# Nanobody substitutions against an HTH cro/C1-type domain-containing protein

Target, an HTH cro/C1-type domain-containing protein: MELKQAFGAALKQLRSERKLSQEDFSDVSSRTYLSTLERGLKSPTIEKVDELASVLDVHPLTLLVGCYLLQDNPISLDELVSRIRTELPSEMK

Starting nanobody, numbered sequentially along the chain: EVQLVESGGGVVQPGGSLRLSCVASRIDYNIDLMAWYRQTPGNQRDWLATILSGGYAYYADSVKGRFTVSRDNAKNTVYLQMNSLRPEDTALYYCRDIYYGYWGQGTLVTVSS

Folding the sequences together gives this model.
Amino acid sequence: MELKQAFGAALKQLRSERKLSQEDFSDVSSRTYLSTLERGLKSPTIEKVDELASVLDVHPLTLLVGCYLLQDNPISLDELVSRIRTELPSEMK
Amino acid sequence: EVQLVESGGGVVQPGGSLRLSCVASRIDYNIDLMAWYRQTPGNQRDWLATILSGGYAYYADSVKGRFTVSRDNAKNTVYLQMNSLRPEDTALYYCRDIYYGYWGQGTLVTVSS
Repeated sequence: MELKQAFGAALKQLRSERKLSQEDFSDVSSRTYLSTLERGLKSPTIEKVDELASVLDVHPLTLLVGCYLLQDNPISLDELVSRIRTELPSEMK
Repeated sequence: EVQLVESGGGVVQPGGSLRLSCVASRIDYNIDLMAWYRQTPGNQRDWLATILSGGYAYYADSVKGRFTVSRDNAKNTVYLQMNSLRPEDTALYYCRDIYYGYWGQGTLVTVSS
């Protein structure tokens, strides 16, 4: 699926696993905007990703990793983690 | 190692229907996020549909309204119901486990008069 759909799918999967409703996000998002994200119709800002992840009780990167695992260009979790380890500058490791 | 096994492929006339199955072969492995892809010779695999653990599904525009993905977690199986088939749907169909990145061997669907 395309990137916006993949983000929406990752968000919906994590919300459902945590047994959260769309109303549980009311402090950080309207129900309408959250539904629009889960349908893959909008891209969130970095700040919005951080806020959504806080409600989910996950690191923002967990949400983004889920997004890229669901994307059309298939990559496994182990491959993605290995790539990140390789690409990060030595100063950040 | 998990094996994903697709079945239900075959030859069908345009306008026909087929139901594909994808079963995971290990008893200690449960399907989670699952997807269907297809591939024609000389091309990359095209994404068709993804089904979440709870049964909600996303579709590529090319198959939306014609194809339906479903799951039976008790049988560790994902299905692809294909309706209104067209010659362009002729391909090798694969299922994929999203989290672990496993692929099946594929099942051939041929749509011809």

All structures and outcomes here were computed, and none was confirmed by experiment.

## Design 1: Y99V

Y99V, in CDR3, improved predicted binding. Tyr99 had packed against target Leu77. Valine kept that contact and added a main-chain hydrogen bond to the same residue, although binder Leu33 lost touch with target Leu70. The smaller side chain probably let the two backbones approach each other. This design became the template.

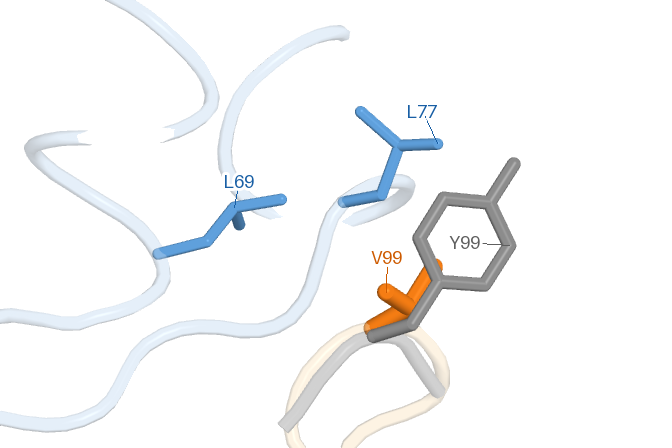
Y99V beside target Leu69 and Leu77, with the old side chain in gray, the new one in orange and target residues in blue. Each close-up shows one of several predicted models, with close polar atoms joined by dashes; the text goes by what most predictions agree on, which may be fewer bonds.

## Design 2: G101Y

Predicted binding was weaker with G101Y, also in CDR3. Glycine had only grazed target Ser76, whereas tyrosine lay against Pro74, Ile75 and Ser76, and CDR2 gained contacts with target Ala9. However, binder Val99 lost both its packing and its hydrogen bond with Leu77, which apparently mattered more. Gly101 stayed.

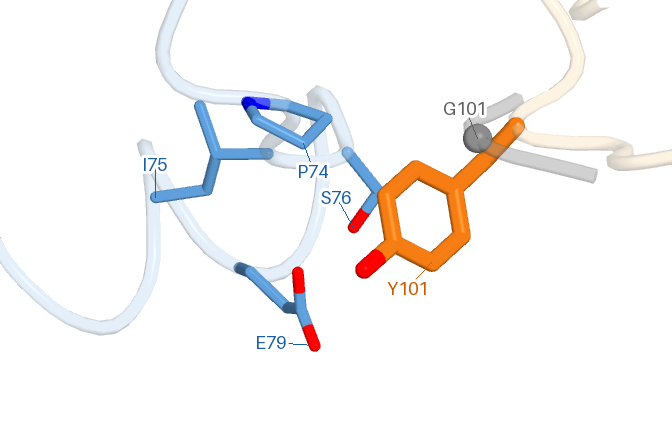
G101Y with target Pro74, Ile75, Ser76 and Glu79.

## Design 3: L52F

L52F, in CDR2, was predicted to be very harmful. Leucine had rested against target Lys12 and Gln13, but with phenylalanine the complex could not be modelled reliably. A rigid ring may be too bulky here, though there were no dependable contacts to check.

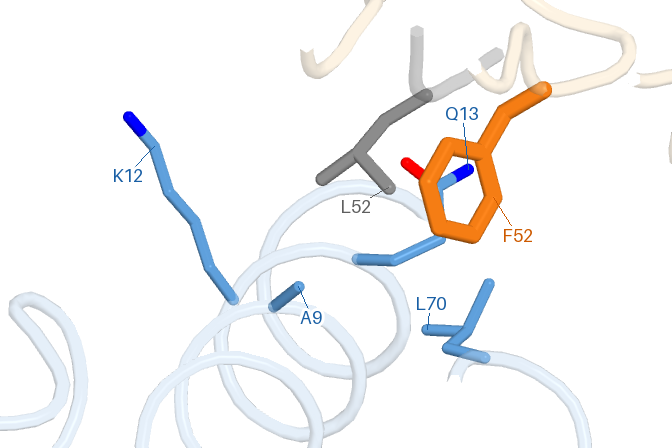
L52F with target Ala9, Lys12, Gln13 and Leu70.

## Design 4: I98K

The CDR3 substitution I98K was expected to enhance affinity. Isoleucine had packed on target Leu69 and Leu70. Lysine instead hydrogen-bonded to the backbone of Asn73, Pro74 and Ile75, while its own main chain bonded with Leu77. A flexible side chain ending in an amino group is well suited to reaching the exposed carbonyl oxygens of a loop.

The nanobody also shifted. Its Leu33 moved from target Gln13 to Leu69, its Tyr37 packed on Pro74, and its Arg96 bonded to the Pro74 backbone. Binder Thr50 left target Met1, and binder Asp32 drew away from the similarly charged target Glu17. Any of these changes may have contributed. The template was now I98K/Y99V.

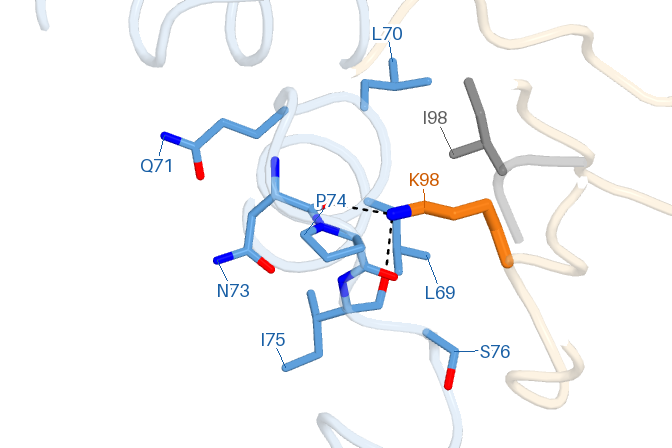
I98K with target Leu69, Leu70 and nearby loop residues, including Asn73, Pro74 and Ile75.

## Design 5: G101Y

On the new template, G101Y reduced predicted binding sharply. Glycine had made glancing contact with target Ser76 and Glu79. Tyrosine packed on Ser76, but the nanobody adopted a different pose. Together with Design 2, this suggested that a ring could not fit here without disturbing the rest of the interface.

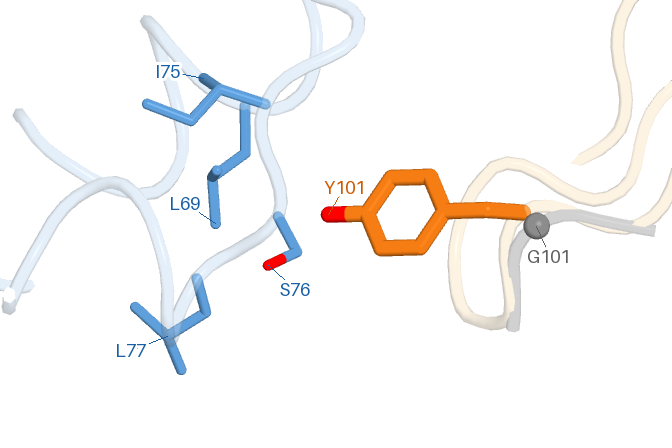
G101Y with target Leu69, Ile75, Ser76 and Leu77, the old binder laid onto the new pose.

## Design 6: L33Y

With L33Y in CDR1, predicted binding was much weaker. Leu33 had made a hydrophobic contact with target Leu69, and the tyrosine version gave no trustworthy pose. The larger, more polar side chain may have fitted poorly against that leucine.

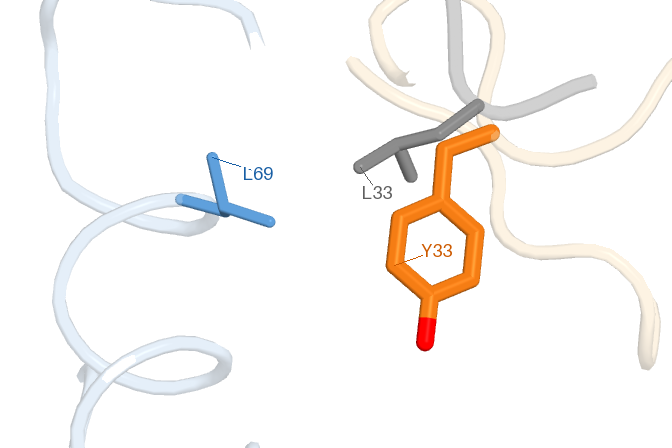
L33Y beside target Leu69.

## Design 7: K98F

K98F was expected to reduce affinity greatly. Phenylalanine packed on target Leu69 and Leu70, as isoleucine once had, and gave up lysine's hydrogen bonds to the target loop. The nanobody shifted, regaining its earlier contacts with Gln13 and Met1, while binder Tyr37 and Arg96 lost their packing and backbone bond, respectively, at Pro74. Hydrophobic contact seemed a poor replacement for the polar network.

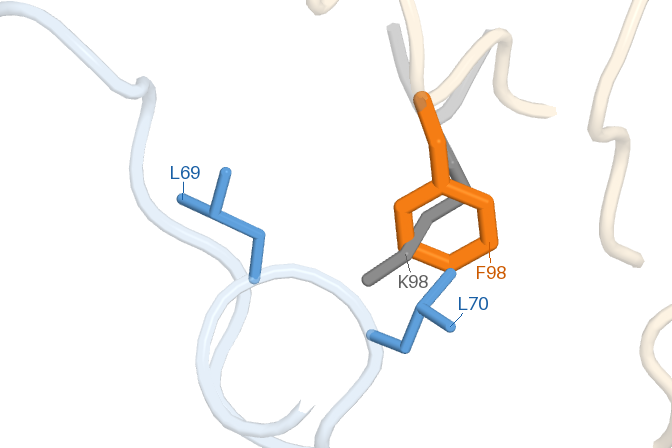
K98F with target Leu69 and Leu70, the old binder laid onto the new pose.

## Design 8: L52M

L52M weakened predicted binding. Methionine kept leucine's contact with target Gln13 and also reached Leu70, so the contacts did not explain the result. Ordering a more flexible side chain may have carried a cost. Leu52 was retained.

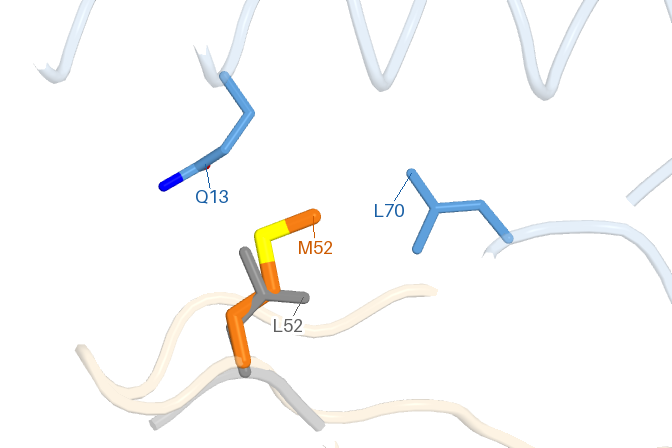
L52M with target Gln13 and Leu70.

## Design 9: Y58L

Y58L, in CDR2, was predicted to be harmful. In the template, tyrosine packed against target Met1, Ala9 and Leu70 and hydrogen-bonded to Gln13. Leucine touched the same hydrophobic residues but had no hydroxyl to make that bond, which likely accounted for the decline.

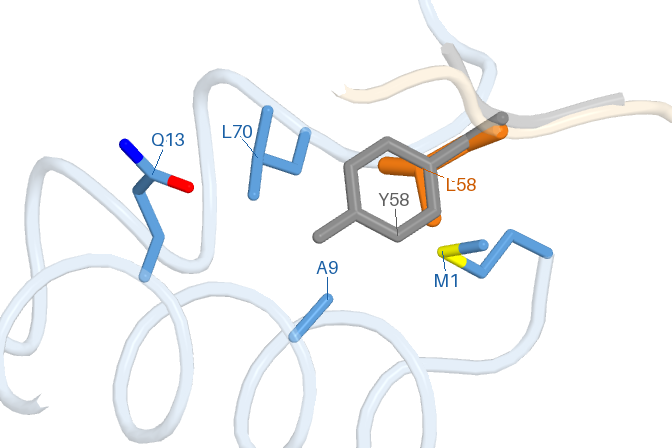
Y58L with target Met1, Ala9, Gln13 and Leu70.

## Design 10: R96Q

Predicted binding was reduced by R96Q in CDR3. Arginine had packed on target Pro74, bonded to its backbone and formed a salt bridge with Glu79. Neutral glutamine preserved only the backbone bond, and binder Lys98 lost its own bond to Pro74. Hydrogen bonding alone did not appear to replace arginine's charge and reach.

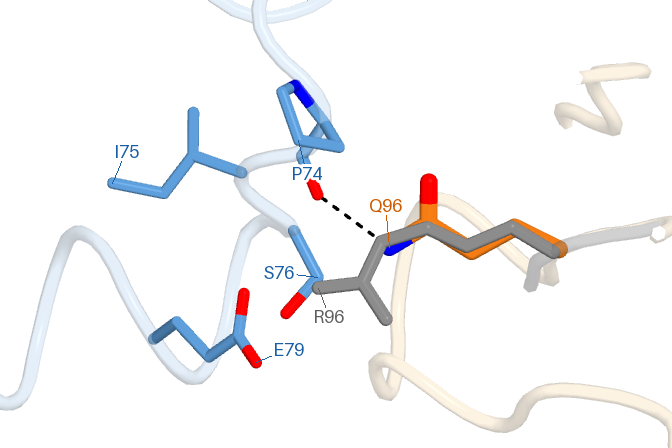
R96Q with target Pro74, Ile75, Ser76 and Glu79.

## Design 11: V99I

V99I left predicted binding essentially unchanged. Both residues made main-chain hydrogen bonds with target Leu77 and Asp78, and isoleucine added packing on Leu77 to no clear benefit. The position seemed to contribute mainly through its backbone, with either beta-branched side chain acceptable. The template kept valine.

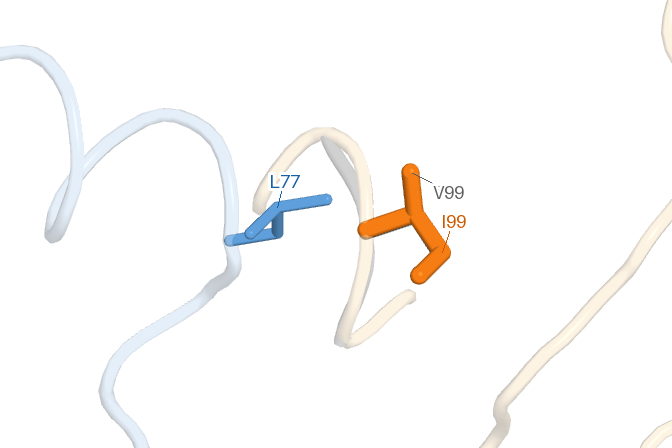
V99I beside target Leu77.

## Design 12: R96I

R96I gave weaker predicted binding. Isoleucine only brushed target Pro74 and could make neither arginine's backbone bond nor its salt bridge to Glu79. Binder Lys98 again lost its bond to Pro74, and a new bond from binder Tyr37 to the target Asp72 backbone did not compensate. As with glutamine, the missing charge was a likely cause.

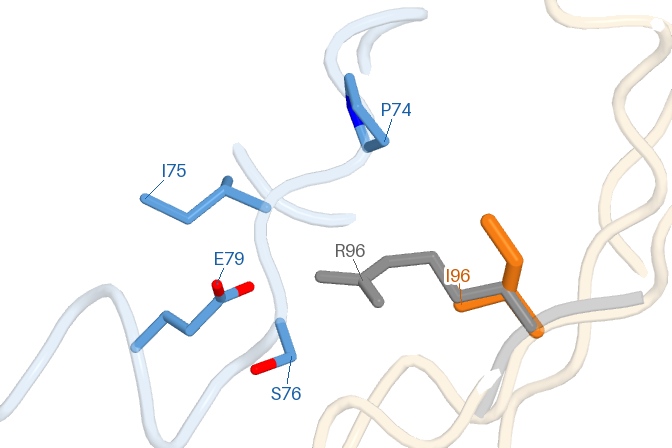
R96I with target Pro74, Ile75, Ser76 and Glu79.

## Design 13: K98W

K98W was predicted to be strongly harmful. Tryptophan lay against target Leu70, Gln71 and Pro74 but reproduced none of lysine's hydrogen bonds. The pose shifted, taking binder Leu33 from Leu69 to Gln13 and Leu70, and separating binder Tyr37 from Pro74 and binder Leu52 from Gln13. Isoleucine, phenylalanine and tryptophan had all ranked below lysine, pointing to the value of its bonds with the loop.

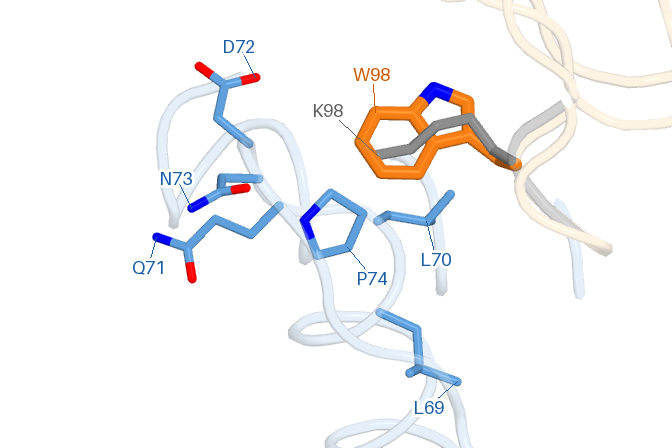
K98W with target Leu69 through Pro74, the old binder laid onto the new pose.

## Design 14: Y100R

Y100R, in CDR3, made predicted binding stronger. Like tyrosine, arginine only skimmed target Ser76 and Asp78, and no salt bridge appeared. Elsewhere, binder Tyr37 gained a bond to the Asp72 backbone, while binder Arg96 stopped packing on Pro74. The contacts gave no clear explanation, but a positive charge may have suited the acidic neighborhood of target Asp78 and Glu79. The template became I98K/Y99V/Y100R.

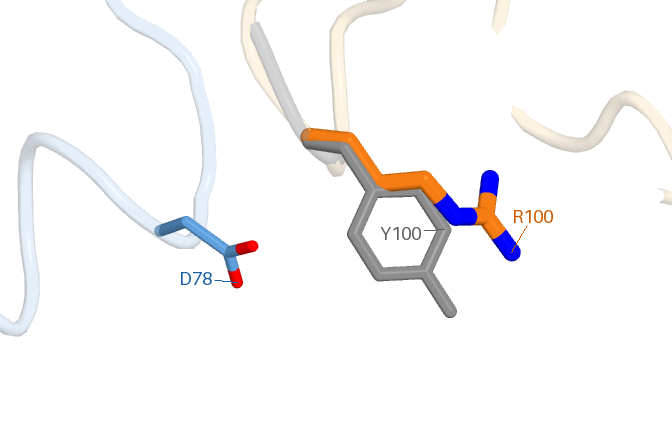
Y100R near target Asp78.

## Design 15: Y58W

Y58W was expected to reduce affinity substantially. Tryptophan still packed on target Met1, Ala9 and Leu70 but, like leucine, missed the hydrogen bond to Gln13. Binder Trp47 also lost contact with Met1, and binder Lys98 lost its bond to Pro74, although Arg96 regained packing there. The larger ring may have unsettled the surrounding fit.

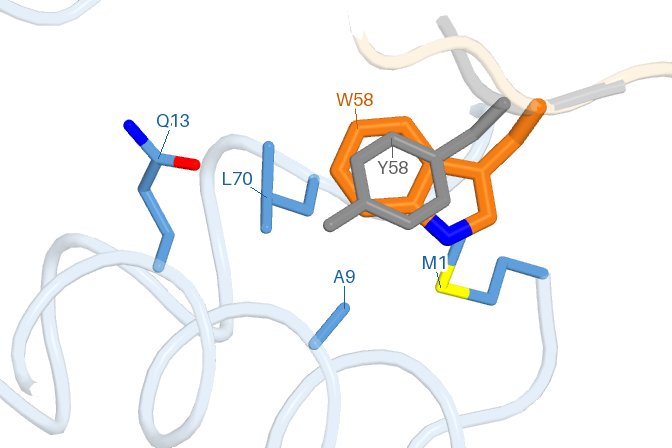
Y58W with target Met1, Ala9, Gln13 and Leu70.

## Design 16: D97R

Predicted binding fell steeply with D97R in CDR3. Aspartate had scarcely contacted target Ser76, yet the arginine version could not be placed with confidence, so contacts offered no explanation. Asp97 may have helped shape CDR3 between the positively charged Arg96 and Lys98. The template was left as it was.

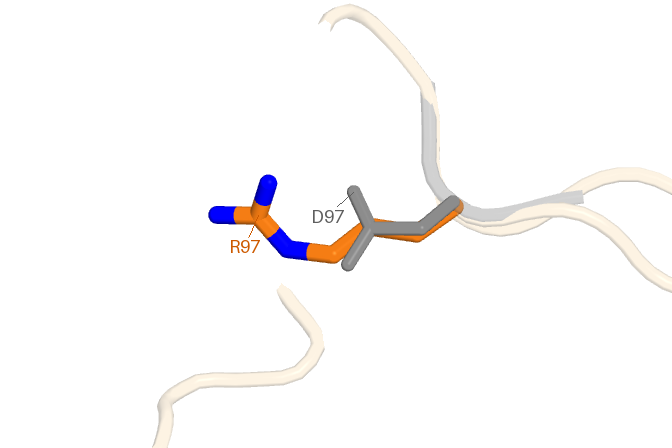
D97R laid onto the earlier design's pose, with no target residue close enough to be drawn.

## What the predictions favored

The best design was Design 14, I98K/Y99V/Y100R, with a confidently modelled interface and far stronger predicted binding than the starting nanobody.

Final sequence: EVQLVESGGGVVQPGGSLRLSCVASRIDYNIDLMAWYRQTPGNQRDWLATILSGGYAYYADSVKGRFTVSRDNAKNTVYLQMNSLRPEDTALYYCRDKVRGYWGQGTLVTVSS

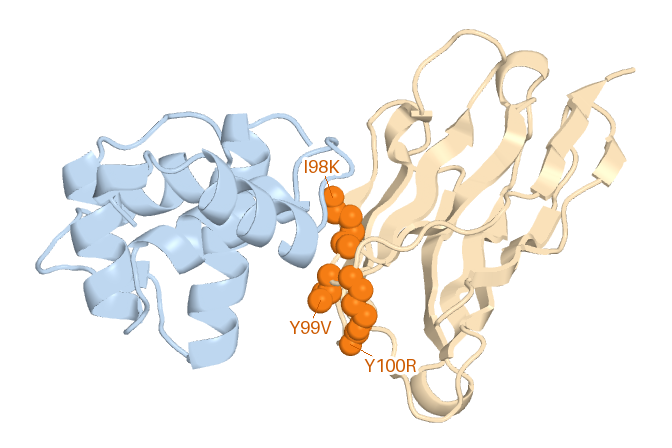
The final complex, with the target in pale blue, the binder in pale orange and the side chains changed by I98K/Y99V/Y100R as orange spheres.

The predictions favored a binder that hydrogen-bonded to the target backbone from Asp72 to Asp78. That meant lysine at 98 to reach into the loop, arginine at 96 to bind Pro74 and pair with Glu79, and valine or isoleucine at 99, where the main chains met. Arginine was also preferred to tyrosine at 100, near the target's acidic residues. Framework Tyr37, Trp47 and Trp103 contacted the same loop but were not varied.

Nearby, the predictions favored leucine at 33 against target Leu69, leucine at 52 against Gln13, and tyrosine at 58, which combined packing on Met1, Ala9 and Leu70 with a hydrogen bond to Gln13.

The substitutions to avoid were aromatic rings at 33, 52, 98 and 101, methionine at 52, leucine or tryptophan at 58, neutral residues at 96, and arginine in place of Asp97. Extra packing generally did not improve predicted binding, especially when it displaced hydrogen bonds to the target's backbone.